# Substitutions in a minibinder designed against YqjI

The target is the archaeal transcriptional regulator YqjI.

Target sequence, possibly a single domain of the protein: MILGGRIGYFSRLRKGDSRLLVLEALKKRPMHGYEVAKEISQMFKGLYQPSPGAIYPTLQWLEDEGYVRTEAVDGRRVYTITGEGLDFLEERREKLARLMEMCNQMMDDERARLLIAGRKLAQTFFMLWSEGDEAKLREAVTVLEDARRKLAELMLR

Starting binder sequence: GPPTLEEVFIEIVKTIAKTEEETKGESEEDVKDKIADALKELYEKYKDNRRLGLLVLFIMYVVLPDLPPELLPLMMEVEQLPPN

The predicted pose of the binder on its target:
Amino acid sequence: MILGGRIGYFSRLRKGDSRLLVLEALKKRPMHGYEVAKEISQMFKGLYQPSPGAIYPTLQWLEDEGYVRTEAVDGRRVYTITGEGLDFLEERREKLARLMEMCNQMMDDERARLLIAGRKLAQTFFMLWSEGDEAKLREAVTVLEDARRKLAELMLR
Amino acid sequence: GPPTLEEVFIEIVKTIAKTEEETKGESEEDVKDKIADALKELYEKYKDNRRLGLLVLFIMYVVLPDLPPELLPLMMEVEQLPPN
Repeated sequence: MILGGRIGYFSRLRKGDSRLLVLEALKKRPMHGYEVAKEISQMFKGLYQPSPGAIYPTLQWLEDEGYVRTEAVDGRRVYTITGEGLDFLEERREKLARLMEMCNQMMDDERARLLIAGRKLAQTFFMLWSEGDEAKLREAVTVLEDARRKLAELMLR
Repeated sequence: GPPTLEEVFIEIVKTIAKTEEETKGESEEDVKDKIADALKELYEKYKDNRRLGLLVLFIMYVVLPDLPPELLPLMMEVEQLPPN
């Protein structure tokens, strides 16, 4: 039985999930913003690599709410979770735990690597589709046909 | 019968291209929002077919980079549907 629309699920996971992921990363140690992004990516086995456009506004909001504090260390900002931030995270731990458990239980490292490689290939395909000249498109077809044949061969042995 | 993976992939590519053309001149955020809306509609159309639903979700994962955490649980739910 499938309850609720899958589109509704997408809506519920937008901003709130980003805030919880940042706090979960900062539980490990104080970090620079780029380290927070890297830590979140490691939580998702590289499947999700948050952009600066997502991370820094989230850090700013968390600081404004008192969930994170900042210090300048060697000319760079270091973010530390506060006691209030730990409470905020703990109150919402069930939601975060479900997200992380689903990813960990259903995706081994090799499937994650395959999915990441597939995403990168698909992104390059769309760049070629929109911006490629005829010569690049012809070469791309040759590359893709060869890759498809080699992958199909793996399934036979 | 249901459409093939190739037919749905072509439908997705055409939908993205048409949406980009119709939103020419709009901000990047507005274009992304309209692509997301169009792909969500395609997902609703195909969500009860495991292979087709996964194809739409994968393309959303590719073209909507700020949504991957929301997509991963959904992709796993669709994977558990019976094969068609």

All structures and binding outcomes described here were predicted by computation, not measured.

## 1. Y43D+L57M

The first variant changed Y43 in the binder's second helix and L57 in its third. Y43 lay against target R6 and hydrogen-bonded to it, while L57 touched target F10.

Following Y43D+L57M, the complex was predicted to be less stable, and the starting design remained the incumbent, the best design so far. The variant could not be placed reliably on the target. Aspartate might seem a natural partner for arginine, but it lacks tyrosine's reach and broad ring. That may have mattered, although this pair alone could not separate the effects of the two substitutions.

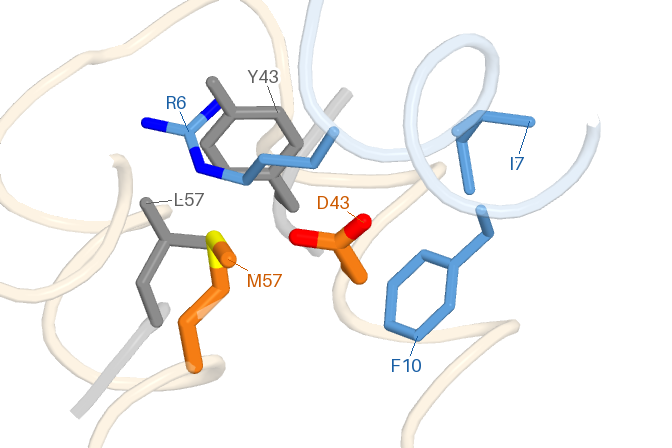
Y43D+L57M near target R6, I7 and F10, with old side chains in gray, new ones in orange and target residues in blue. In every panel, a dashed line is a polar contact in that particular model; only those that persist from model to model count as bonds in the text.

## 2. E70K+L74V

Both positions lay in the binder's fourth helix and touched target F10. E70 also contacted target L13, hydrogen-bonded to the backbone of target R14 and sat near another negative charge, target D17.

E70K+L74V rendered the binder less potent in the prediction, and the pair was dropped. No dependable binding arrangement emerged. Lysine could in principle have relieved the repulsion from D17, but it cannot accept a hydrogen bond as glutamate can, and the shorter valine may have fallen short of F10. Either substitution could have been responsible.

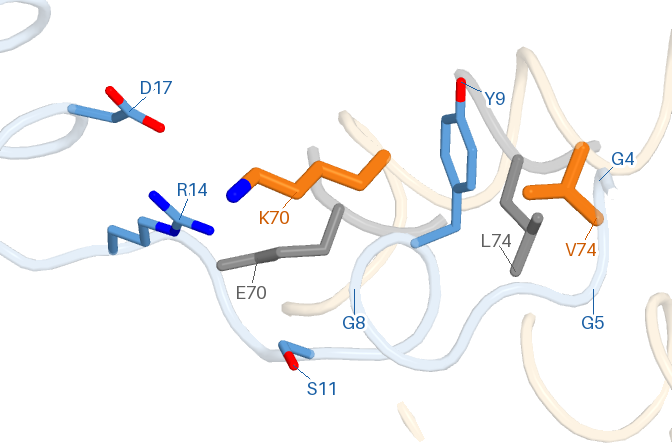
E70K+L74V shown with target residues including Y9, S11, R14 and D17.

## 3. E70Q

This substitution removed the charge from binder E70 while keeping nearly the same shape beside target F10, L13, R14 and D17.

In the calculations, E70Q appeared to compromise binding, so the incumbent stood. The variant's position on the target was uncertain. Removing a negative charge near D17 looked chemically reasonable, and the starting contacts did not explain why it fared worse.

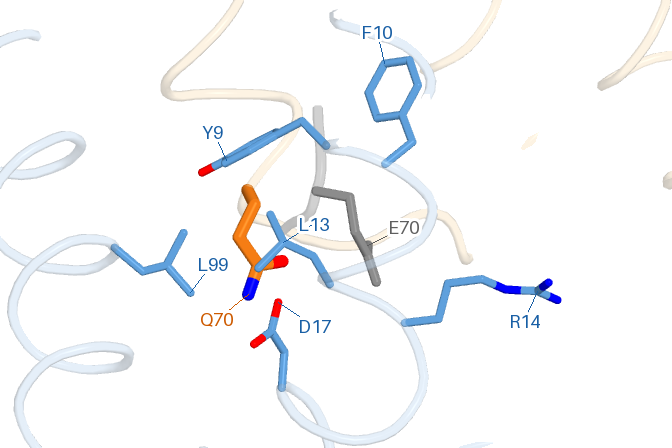
E70Q laid onto the earlier design's pose, among target residues including F10, L13, R14 and D17.

## 4. E70W

Here binder E70, which rested on target F10 and L13 and bonded to the backbone of target R14, became a large aromatic residue.

When E70W was introduced into the incumbent, predicted binding declined, and glutamate was retained. The model gave no trustworthy view of the new contacts. With lysine, glutamine and tryptophan all appearing in poorer variants, bulk alone was an unlikely explanation. The starting arrangement may have depended on something particular to glutamate.

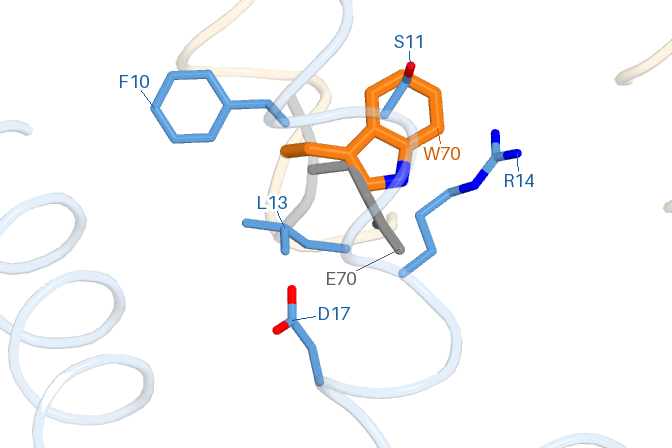
E70W beside target F10, S11, L13, R14 and D17.

## 5. L74K

Binder L74, in the fourth helix, made a nonpolar contact with the ring of target F10. Lysine put a flexible, positively charged side chain in its place.

One would expect the L74K variant to bind the target more weakly than the incumbent, and it was set aside. Its docking was unresolved. Burying a charge costs favorable interactions with water, so leucine probably suited F10 better. The earlier pair containing valine was also consistent with a preference for leucine here.

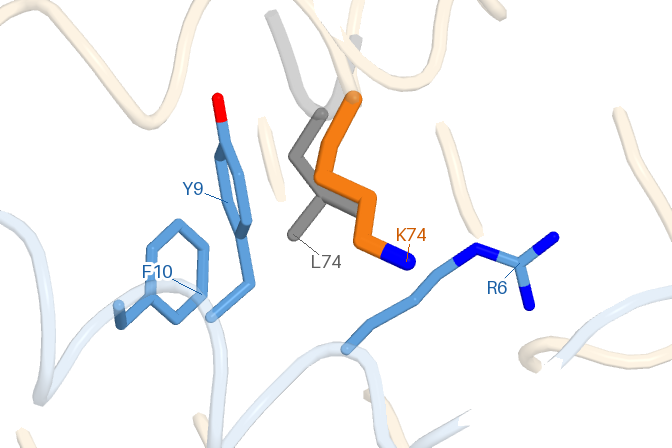
L74K overlaid on the earlier design's pose, with target R6, Y9 and F10.

## 6. E44V

In the binder's second helix, E44 leaned against target I7. This variant replaced it with the shorter, branched valine.

Following E44V, the modelled complex was less stable, leaving the incumbent unchanged. No reliable contacts could be assigned. A nonpolar residue next to isoleucine sounds attractive, but valine reaches less far than glutamate and is less comfortable in a helix. Either property might have outweighed the added hydrophobicity.

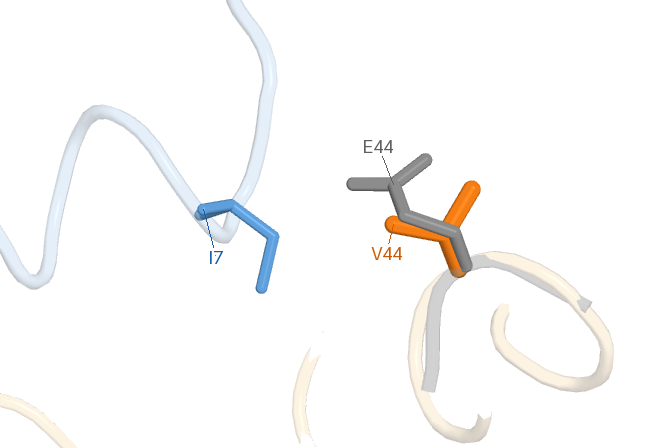
E44V superimposed on the earlier design's pose, next to target I7.

## 7. L74K+M76Q

This variant made two residues of the binder's fourth helix polar. L74 touched target F10, and M76 lay on a sulfur-rich helical patch formed by target M102, C103, M106 and M107.

L74K+M76Q rendered the binder less potent by prediction, and neither substitution was kept. The model did not settle on a convincing complex. Glutamine was plausibly a poor match for the largely nonpolar patch, but L74K had already been unfavorable alone, so the effect of M76Q remained unknown.

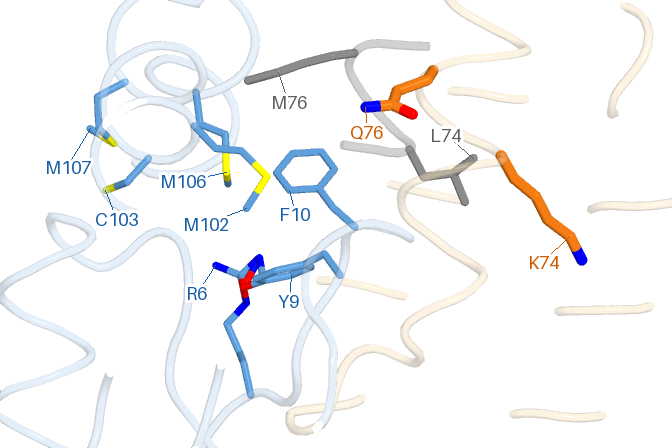
L74K+M76Q with target residues including F10, M102, C103, M106 and M107.

## 8. L57M

Binder L57, the third-helix leucine touching target F10, was now changed to methionine on its own.

L57M appeared to compromise computed binding, and leucine stayed. The binder's placement was again doubtful. Methionine is similarly hydrophobic but unbranched and more flexible, so the site may have favored leucine's shape. This result also meant that the first variant's decline could not be pinned on Y43D.

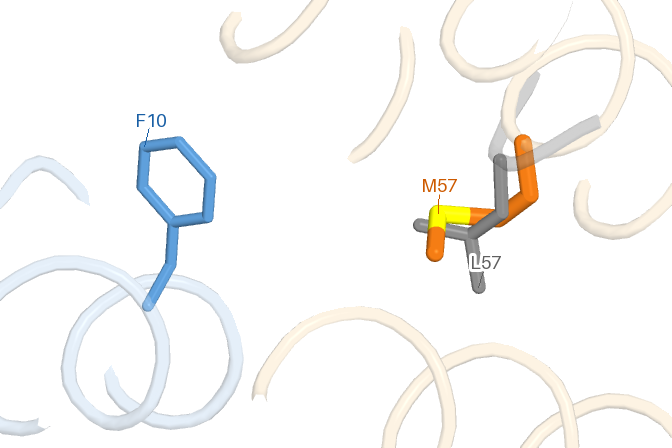
L57M next to target F10.

## 9. F9Q

F9, in the binder's first helix, made an aromatic contact with target F125. Glutamine exchanged that ring for a polar amide.

When F9Q was introduced, predicted binding to the target declined, and the starting design remained the incumbent. No clear bound geometry was obtained. Losing the contact between rings was a likely cause, though phenylalanine might also have supported the binder's own fold.

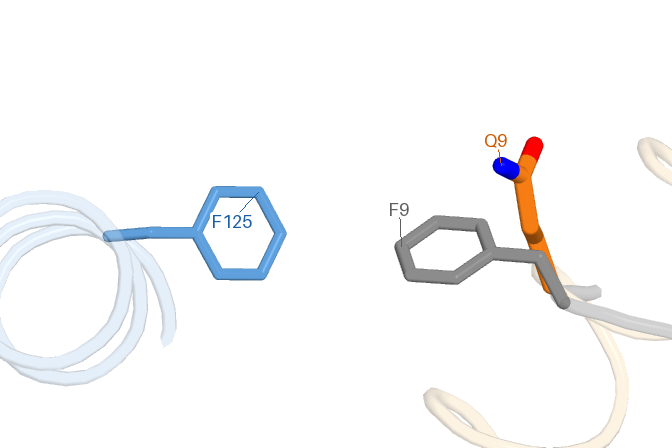
F9Q beside target F125.

## 10. P68F

Binder P68, early in the fourth helix, touched only target Y48. Phenylalanine replaced its compact ring with a projecting aromatic one.

The P68F variant would be expected to bind more tightly than the starting design, and it became the incumbent. F68 kept the contact with target Y48 and also reached target F44 and L47, probably filling this hydrophobic patch more fully.

The binder shifted as well. Its M75 met target M106, its M76 met target Q105, and its Y61 exchanged a backbone hydrogen bond to target R119 for one through its side chain. Binder V63 left target F126, and binder D66 lost its hydrogen bond to target S51. The benefit may therefore have come partly from the new seating.

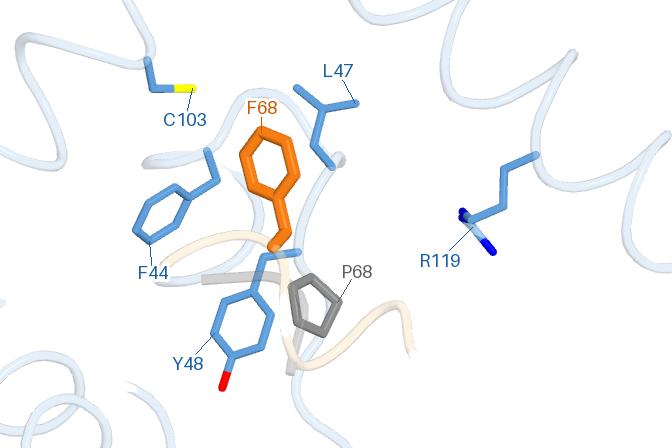
P68F among target F44, L47, Y48, C103 and R119.

## 11. K40Y+E70Q

In the incumbent carrying P68F, K40 of the binder's second helix touched target F10. Binder E70 contacted target F10 and R14 and hydrogen-bonded to the R14 backbone.

Following K40Y+E70Q, the complex was predicted to be more stable, and both substitutions were carried forward. Y40 lay against target F10. Q70 touched target F10, L13 and R14, and its hydrogen bond now went to target D17.

Tyrosine plausibly offered F10 a broader surface, while glutamine's amide could donate a hydrogen bond to an aspartate that glutamate would repel. Yet E70Q alone had been unfavorable in the starting design. It may have needed the shifted pose or Y40, or K40Y may have supplied the whole gain. No variant distinguished these possibilities.

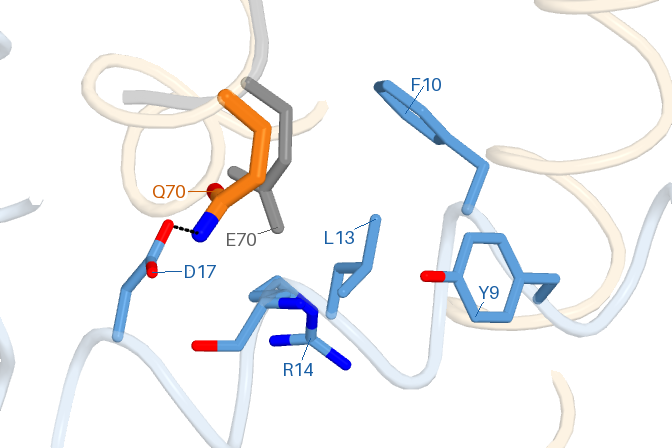
E70Q with target Y9, F10, L13, R14 and D17.

## 12. F58E

F58, in the binder's third helix, rested along a target helix at L115, G118, R119 and A122. This variant placed a negative charge there.

F58E rendered the binder less potent in the model and was discarded. E58 made no lasting contact with the target, even with R119 nearby. Binder I59 lost its packing against target F126 and binder V62 its packing against target Q123, although binder A36 gained a contact with target F10. Glycine and alanine leave a shallow hollow on a helix, which a flat ring probably covered better than a carboxylate could.

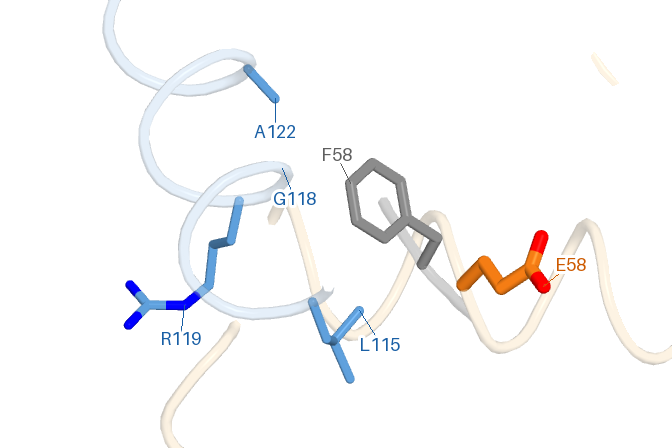
F58E alongside target L115, G118, R119 and A122.

## 13. Y61K

Binder Y61, also in the third helix, contacted target L47, L115 and R119 and hydrogen-bonded to both R119 and the L47 backbone. It was replaced by lysine.

According to the prediction, Y61K appeared to compromise binding severely, and the incumbent was retained. The variant had no credible docked position. Tyrosine had linked a target loop to a target helix using both its ring and its hydroxyl. Lysine probably could not reproduce that combination, and its charge may have been repelled by R119.

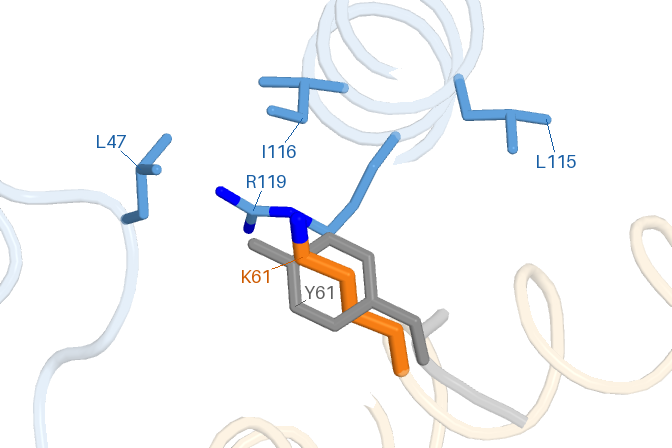
Y61K near target L47, L115, I116 and R119.

## 14. D66I

Binder D66, near the start of the fourth helix, lay against target Y48 in the incumbent. Isoleucine offered that ring a nonpolar neighbor.

When D66I was introduced, computed binding declined sharply, so aspartate stayed. The new complex was too uncertain to interpret, and the modest contact with Y48 did not explain so large a loss. Aspartate often stabilizes the beginning of a helix, so a role in the binder's own shape was one possibility.

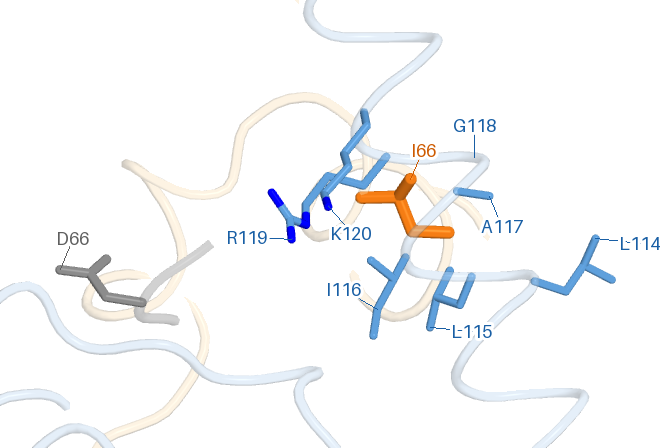
D66I laid onto the earlier design's pose, with target residues L114 through K120.

## 15. M76F

M76, in the binder's fourth helix, now touched target M102 and M106. Phenylalanine kept the position nonpolar while making it broader and more rigid.

One would expect the M76F variant to bind more tightly than the incumbent, which it replaced. F76 contacted target M102, Q105 and M106, and elsewhere binder A36 came against target F10. Methionine side chains mold readily around aromatic rings, which likely made phenylalanine a good fit for this patch.

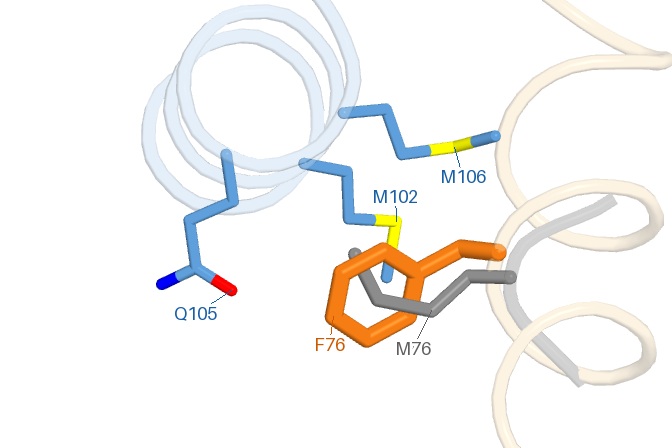
M76F with target M102, Q105 and M106.

## 16. D66L

With F76 in place, binder D66 only grazed target R14, Y48 and Q49. This variant substituted leucine, which suits helices better than isoleucine does.

Following D66L, the predicted complex was far less stable, and the substitution was rejected. No well-defined binding mode remained, and such faint contacts could not account for the result. Since leucine and isoleucine both fared badly, the loss of aspartate or the added hydrophobicity was a likelier cause than the branching of either replacement.

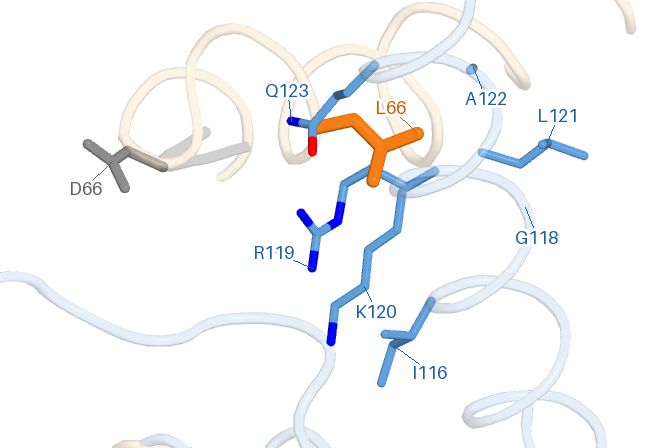
D66L overlaid on the earlier design's pose, with target residues including G118, R119, A122 and Q123.

## What the predictions favor against YqjI

The best design overall carried K40Y+P68F+E70Q+M76F. It was predicted to bind far better than the starting design, and its interface was modelled with confidence.

Final binder sequence: GPPTLEEVFIEIVKTIAKTEEETKGESEEDVKDKIADALYELYEKYKDNRRLGLLVLFIMYVVLPDLFPQLLPLMFEVEQLPPN

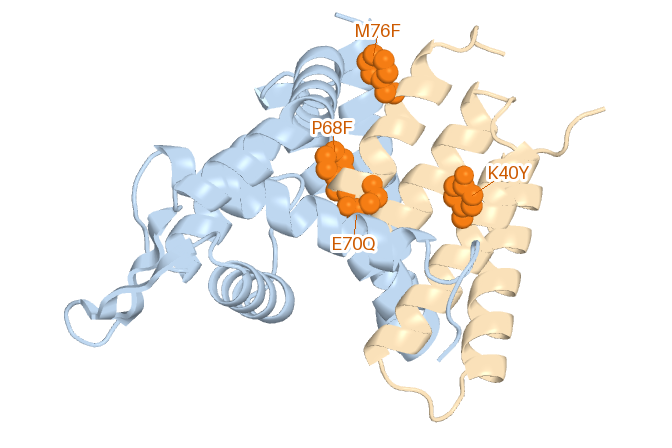
The whole final complex, with the target in pale blue, the binder in pale orange and side chains that differ from the start as orange spheres.

The predictions favor aromatic side chains on the target's nonpolar patches: binder F68 against target F44, L47 and Y48, binder F76 against target M102 and M106, and binder F58 over target G118 and A122. They also favor a largely hydrophobic surround for target F10, supplied by binder A36, Y40, M60, L67, L71 and L74, and nonpolar cover for target F126 from binder F9, I59 and V62.

Polar groups are favored where they have specific partners. Binder Y61 combined packing with hydrogen bonds to target L47 and R119. Binder D33 formed a salt bridge with target R14, and binder D37 bonded to the backbone of target G8. Binder Q70 paired with target D17, though it appeared in an improved design only alongside Y40 and F68.

The predictions argue against trading binder F9, F58, Y61 or L74 for polar or charged residues, and, in the starting design, even against L57M or E44V. They strongly favor keeping aspartate at binder position 66 over a branched hydrophobic residue, despite how little of the target it touched.